Nanobody design against an Asaia SMP-30/gluconolactonase/LRE family protein

Target sequence, possibly one domain of the protein: MHPALIVVDIANGTQRRILADTIPVMPRRGFLAVLDGRASRYDPDHPTMAQAGANGIGLSADQQTLFWQPLTSRELYSAPTTVLADPKATETEIEFSVKDEGEAGMGDGMATAPDGRLFLTDIERHGILVRAPDGTISVVAHDPRLIAPDGLAYSNNTLYATIGQWSRQPAFHGGVNKEQRPWLLVRIAVPPPAP

Starting nanobody, numbered sequentially along the chain like the target: DVQLVESGGGSVQAGGSLRLSCAASGRTLDISAMAWFRQAPGKEREFVVAIRLRTGKPSYADSVKGRFTISVDNAKDTVYLQMNSLKPEDTAVYYCAALSLRRRTGGRSQYWGLGTQVTVSS

Folding the sequences together gives this model.
Amino acid sequence: MHPALIVVDIANGTQRRILADTIPVMPRRGFLAVLDGRASRYDPDHPTMAQAGANGIGLSADQQTLFWQPLTSRELYSAPTTVLADPKATETEIEFSVKDEGEAGMGDGMATAPDGRLFLTDIERHGILVRAPDGTISVVAHDPRLIAPDGLAYSNNTLYATIGQWSRQPAFHGGVNKEQRPWLLVRIAVPPPAP
Amino acid sequence: DVQLVESGGGSVQAGGSLRLSCAASGRTLDISAMAWFRQAPGKEREFVVAIRLRTGKPSYADSVKGRFTISVDNAKDTVYLQMNSLKPEDTAVYYCAALSLRRRTGGRSQYWGLGTQVTVSS
Repeated sequence: MHPALIVVDIANGTQRRILADTIPVMPRRGFLAVLDGRASRYDPDHPTMAQAGANGIGLSADQQTLFWQPLTSRELYSAPTTVLADPKATETEIEFSVKDEGEAGMGDGMATAPDGRLFLTDIERHGILVRAPDGTISVVAHDPRLIAPDGLAYSNNTLYATIGQWSRQPAFHGGVNKEQRPWLLVRIAVPPPAP
Repeated sequence: DVQLVESGGGSVQAGGSLRLSCAASGRTLDISAMAWFRQAPGKEREFVVAIRLRTGKPSYADSVKGRFTISVDNAKDTVYLQMNSLKPEDTAVYYCAALSLRRRTGGRSQYWGLGTQVTVSS
């Protein structure tokens, strides 16, 4: 398995793999997560958690910055879209363009607001985070019923989240399926940006 | 960790030359590539050149190809940027950067210097 970002030119269908097997797209070695009350470990010799590299992806409101997270990680990464989309950019130019935005929880869902806020799922803590334009992270929602939120969308000061419960699948609970019907789509009111 | 110190900046007339240096210290055995970036006032930081230390393979931005040359002195953990045929558009703060090896071992993935000013007068 060789994680990467894939850039596709929609007009002509060509594609490029970038950042392949680099730190910003790879699962974190030795990662230990607490998922729905149980410890889950990525360990290539004795895995209790499937490895997953780059997964969550989001575009800034001005479309100048791509954000992404490896799923088996708590780090948020970003890079300028102009560099990522440039077919002449070399592998090293792209690698140097990546910024480590710091810890942003373990998640795979992202949504952006027009004001520059980035919303992120936080699977371990049953919540939704917000990253302000200055990089400050805070909690928008926390509720025990937010079990592995995975999809996010933002509209009109409201977040919409799908609750997929993937952390309750047998792979995370010793072969026992803990998923409970019904699966949820939730709405979360968010405050407007500070003046 | 790694510290990067740039030197060799200054003022020069258009058509002139400057040689920048970037000395790396600390855990330098983990560095896989080094690069120069630059930032002019009011503009975003832009890529100038990078070099893979293992292979010595350089990559240049189009705007500097044929005028700038990167070189490495592995014995001194130093990279150099020879800048010839300088133009006023080359005026910027030049930053040295280094990448760690691909696998993270508890250190940072990138290191950056504080920059050195290059000014090219017409």

All structures and binding effects here are predictions from computer models, not measurements.

1. What does L99I + R103I do in the binder's CDR3? The calculation disfavors it. In the parent sequence, Leu99 lies against the target's helical Glu95 and Phe96, while Arg103 only grazes target Ile23. The candidate has no reliable pose, so neither mutation can be singled out.

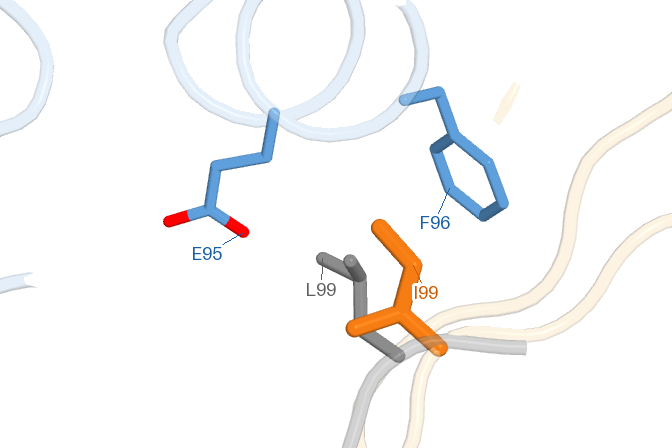
L99I beside Glu95 and Phe96, with the old side chain gray, the new one orange and target residues blue. Only one of the repeated predictions is pictured each time, with dashes for its possible hydrogen bonds; some don't hold up in repeat predictions, and the text doesn't count them.

2. How does A50E + R103K, in CDR2 and CDR3, fare? This pair is disfavored. Binder Ala50 originally brushes target Thr92 and Phe96, and Arg103 brushes Ile23. A glutamate might be unwelcome beside this acidic helix, but with two mutations and an uncertain pose, that is conjecture.

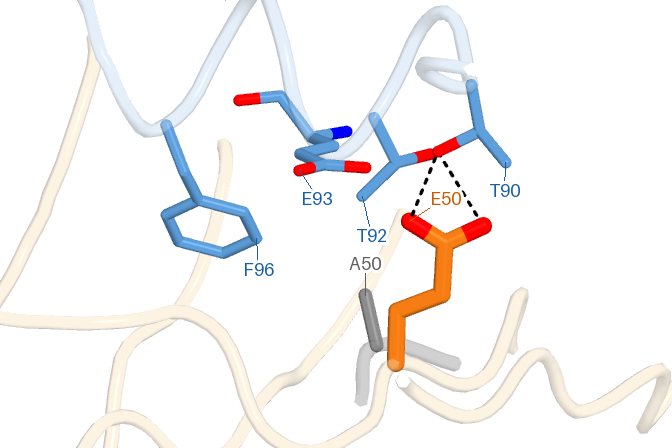
A50E with target Thr90, Thr92, Glu93 and Phe96.

3. And L99F + R103S, both in CDR3? The calculation strongly disfavors them. An aromatic ring replaces the leucine that meets target Glu95 and Phe96, and a small serine replaces the arginine near Ile23. Crowding by the ring is possible, though no dependable pose is available to show it.

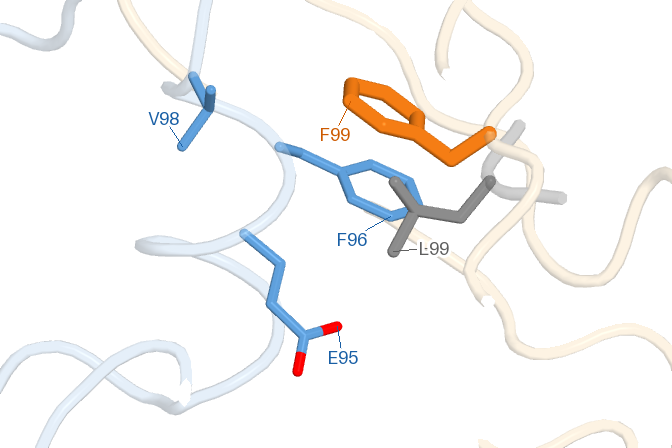
L99F with target Glu95, Phe96 and Val98.

4. What follows from S32K in CDR1? It is favored by the calculation. Ser32 has no lasting contact with the target, whereas the longer, positive lysine reaches Glu95 and forms a salt bridge, the likely source of the gain. Nearby, binder Ala50 settles against target Thr92, and binder Arg52 switches from packing against that threonine to hydrogen bonding with it. This candidate becomes the parent sequence.

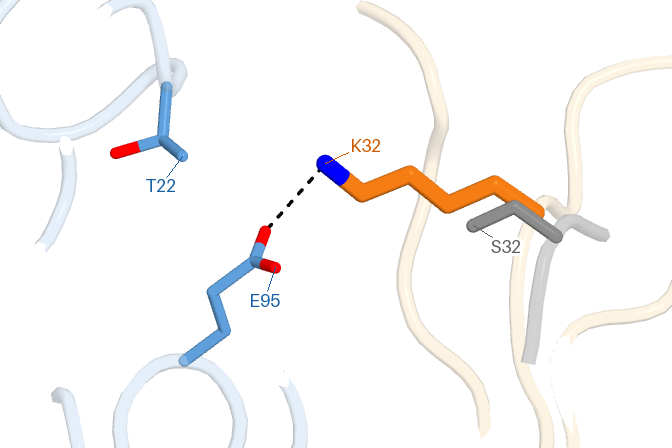
S32K with target Thr22 and Glu95.

5. Does R108H + Q110V in CDR3 change the prediction? Yes, it is strongly favored. Gln110 had hydrogen bonded to the target backbone at Glu95, Phe96 and Val98; valine keeps only the packing against Phe96. His108, replacing an arginine with no steady partner, takes over the bonds to Glu95 and Val98 and rests against both residues and Pro24. Contact with target Ile23 passes from binder Ser109 to Leu101. The pair seems to divide polar and nonpolar tasks well, and both mutations are carried forward.

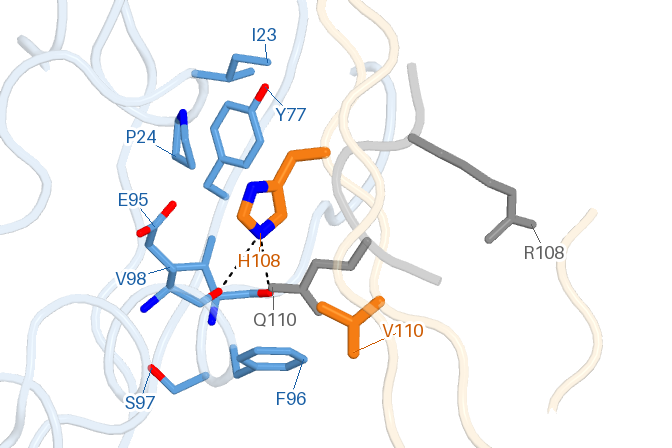
R108H + Q110V with target Ile23, Pro24, Tyr77 and Glu95 through Val98.

6. What happens with L99Q in CDR3? It is heavily disfavored. Glutamine still touches target Phe96 but loses leucine's packing against Glu95. Binder Arg52 also loses its hydrogen bond to Thr92, although Arg102 gains a salt bridge with target Asp100. A polar amide is probably a poor substitute for leucine's close nonpolar fit.

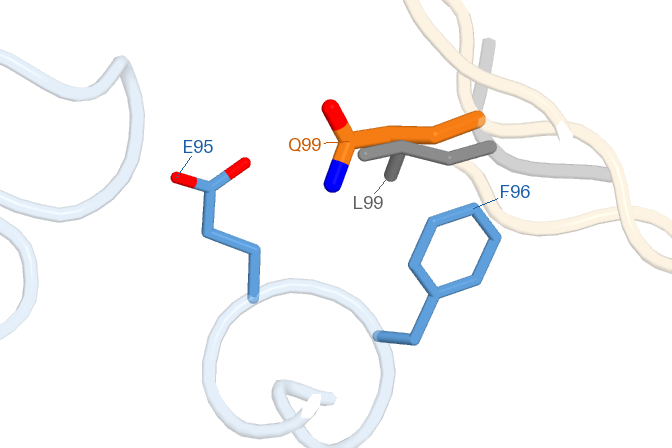
L99Q with target Glu95 and Phe96.

7. How about L99P at the same position? The calculation comes out strongly against it, and the model cannot place the binder with confidence. Proline lacks leucine's reach toward target Glu95 and Phe96 and also constrains the backbone; either could matter.

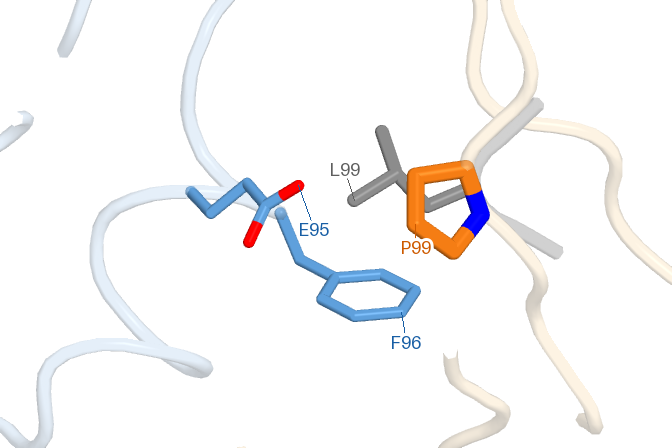
L99P with target Glu95 and Phe96.

8. Where does A33I in CDR1 lead? To a disfavored candidate. Isoleucine keeps alanine's contact with target Phe96 and adds Thr92, while CDR3 picks up contacts with target Ile23, Tyr77 and Asp100. However, binder Arg52 no longer hydrogen bonds to Thr92. The extra bulk may disturb the fit along the helix, so more contacts need not mean a better design.

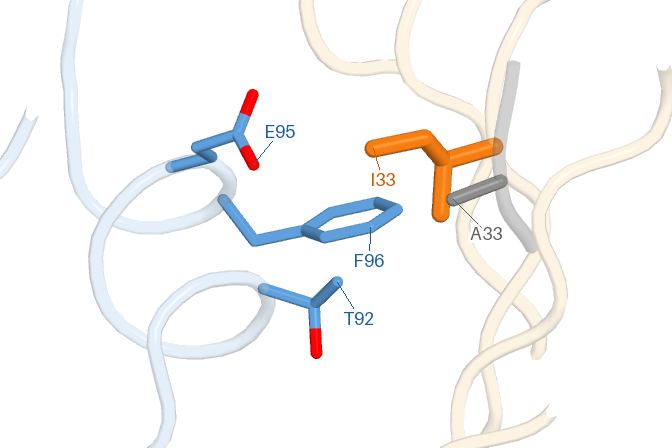
A33I with target Thr92, Glu95 and Phe96.

9. What of A35E + A50G, in CDR1 and CDR2? The pair is strongly disfavored, with no trustworthy pose. In the parent sequence, Ala35 meets target Phe96 and Ala50 meets Thr92. Putting a charge against the aromatic ring could be costly, as could removing the methyl group at 50, but their effects cannot be separated.

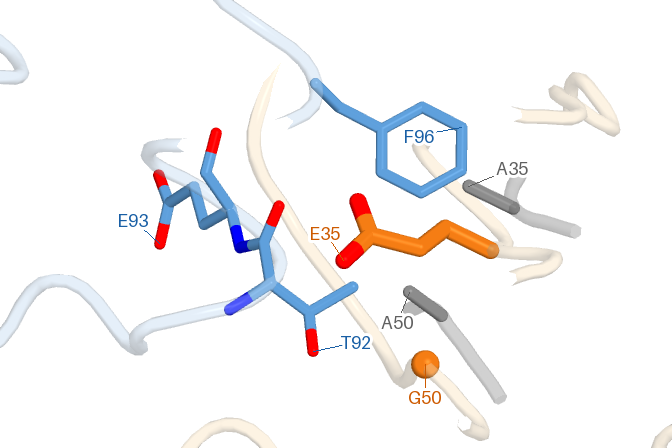
A35E + A50G with target Thr92, Glu93 and Phe96.

10. How is L99R in CDR3 judged? The calculation disfavors it by a wide margin. Arginine retains leucine's contacts with target Glu95 and Phe96 and adds a salt bridge to Glu95. Binder Arg102 also pairs with Asp100, and His108 reaches Ile23. These gains do not explain the result; perhaps a long, charged side chain fits badly where leucine sat.

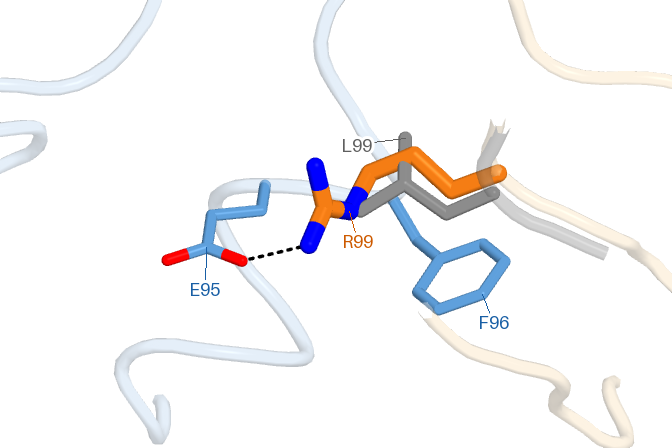
L99R with target Glu95 and Phe96.

11. What does L101V do in CDR3? This mutation is favored. Leucine packs against target Ile23, while the shorter valine hardly reaches it, and binder His108 now meets Ile23 instead. Trimming one side chain may let its neighbor sit better against this target loop. Val101 joins the parent sequence.

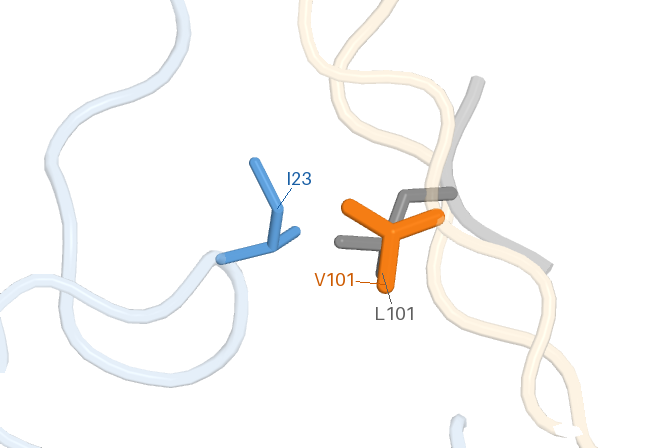
L101V with target Ile23.

12. Does R103K, alone in CDR3, make a difference? The calculation is essentially indifferent. Lysine lies against target Ile23 as arginine does, and both offer a long hydrocarbon stem with a positive tip. This suggests that A50E was the liability in candidate 2, although the parent sequence differed then. Arg103 stays.

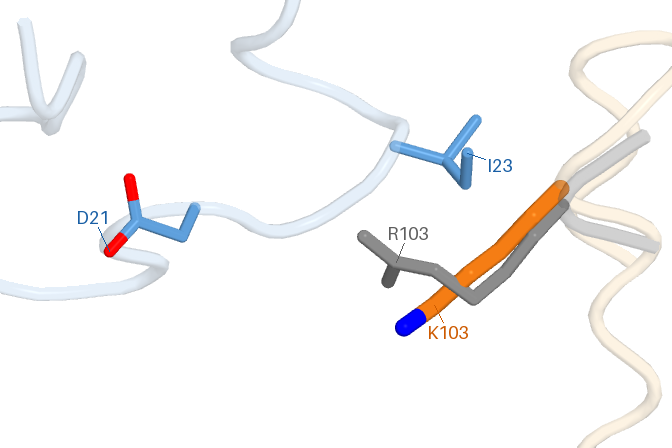
R103K with target Asp21 and Ile23.

13. What comes of G107D in CDR3? It is neither favored nor disfavored. Glycine and aspartate both only skim target Ile23, and binder His108 regains some packing against Glu95. Position 107 seems peripheral enough to tolerate a charge, and the parent sequence keeps its glycine.

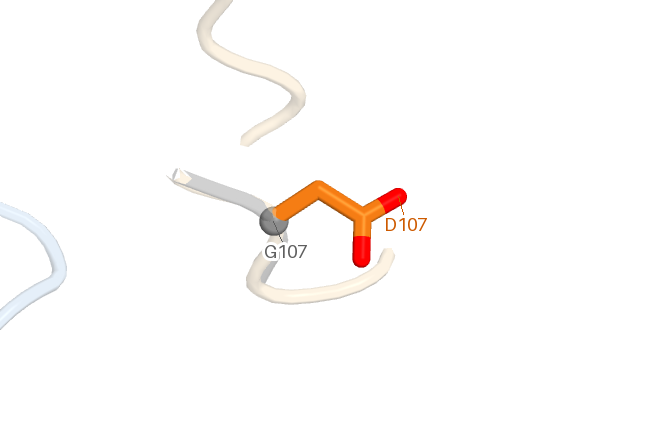
G107D, with no target residue near enough to be drawn.

14. And H108S, next along CDR3? The calculation strongly disfavors it. Serine still touches target Ile23 and Pro24 but loses histidine's packing against Val98 and its hydrogen bonds to the backbone of Glu95 and Val98. Binder Lys32 loses its salt bridge too. New bonds from the CDR3 backbone to target Tyr77 and Arg28 evidently do not compensate. Histidine's combination of a flat ring and hydrogen-bonding nitrogens appears important.

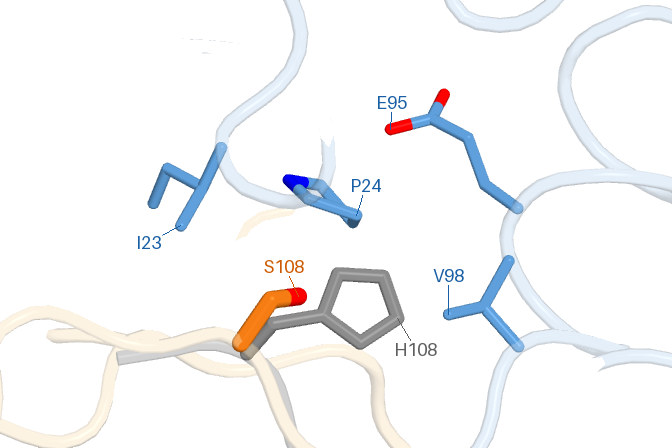
H108S with target Ile23, Pro24, Glu95 and Val98.

15. What does L99I do by itself in CDR3? It is sharply disfavored. Isoleucine touches target Glu95 and Phe96 as leucine does, but binder Lys32 loses its bridge to Glu95, while Arg102 pairs with target Glu75 and Asp100 and Thr105 meets Glu75. Branching closer to the backbone may shift the loop. Together with the other substitutions here, this points to a need for leucine's shape as well as its hydrophobicity.

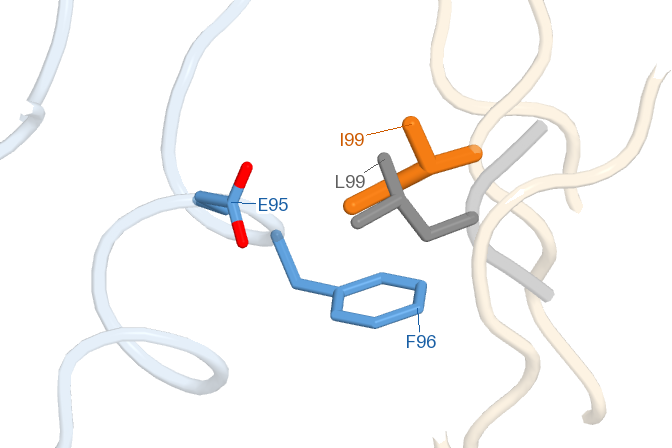
L99I with target Glu95 and Phe96.

16. How does G106S in CDR3 compare? It comes out about level with the parent sequence. Glycine makes only glancing contact with target Ile23, Arg28 and Tyr77; serine rests against Arg28 and hydrogen bonds to the backbone of Arg29. These contacts with a target loop bring no clear predicted benefit, and the mutation is not kept.

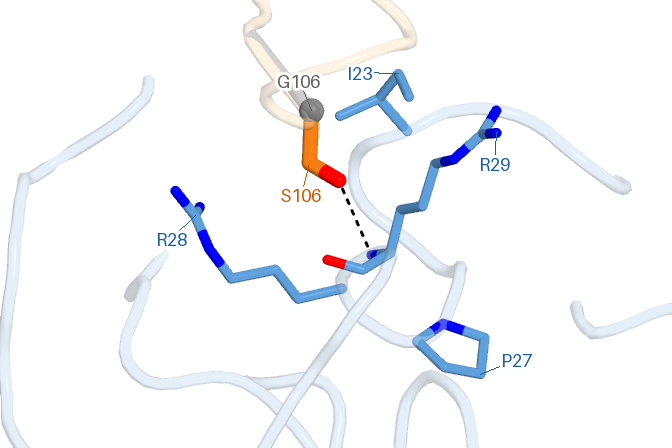
G106S with target Ile23, Pro27, Arg28 and Arg29.

17. What is the effect of A50K in CDR2? It is strongly disfavored by the calculation. Lysine keeps alanine's packing against target Thr92, adds a hydrogen bond to it and forms a salt bridge with Glu95. Binder Phe37 and Phe47 gain helix contacts as well. Yet the binder's Lys32 loses Glu95, Ala33 loses Phe96, and Arg52 loses its bond to Thr92. The long side chain seems to displace established contacts, so alanine stays.

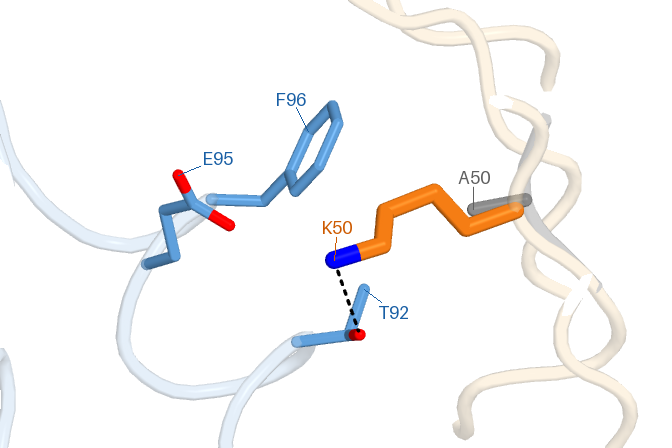
A50K with target Thr92, Glu95 and Phe96, the old binder laid onto the new pose.

The best design is candidate 11, carrying S32K + L101V + R108H + Q110V. It has a confidently modeled interface and is strongly favored over the starting nanobody.

Its sequence: DVQLVESGGGSVQAGGSLRLSCAASGRTLDIKAMAWFRQAPGKEREFVVAIRLRTGKPSYADSVKGRFTISVDNAKDTVYLQMNSLKPEDTAVYYCAALSVRRRTGGHSVYWGLGTQVTVSS

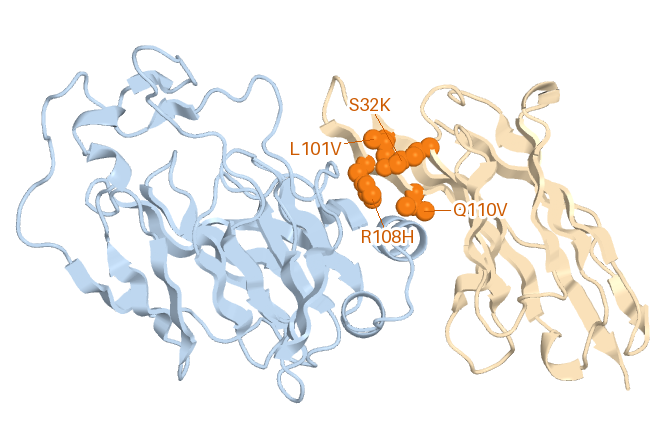
The final complex, with the target pale blue, the binder pale orange and side chains that differ from the start as orange spheres.

What, then, does this target want from a binder? The predictions favor a close nonpolar fit around its helical Phe96, supplied by binder Ala33, Ala35, Phe37, Ala97, Leu99 and Val110. Leucine is preferred at 99 over every alternative tried, and alanine fares best at 33 and at 50, beside target Thr92. Target Glu95 is best served by positive side chains at binder positions 32 and 52, with Arg52 also hydrogen bonding to Thr92. At 108, the predictions favor histidine, which bonds to the target backbone at Glu95 and Val98 while covering Ile23, Pro24 and Val98, with the shorter valine preferred to leucine at 101. Binder Phe47, Ser59 and Asp62 complete the interface at target Glu93, Thr90 and Lys88, though their importance is untested.

Binder positions 103, 106 and 107 tolerate the single mutations tried, without predicted gain. The calculations argue against extra bulk or charge in the close-fitting positions along the helix, even when it adds a salt bridge, and against giving up the contacts of Lys32, Arg52 or His108 for new ones at the edges.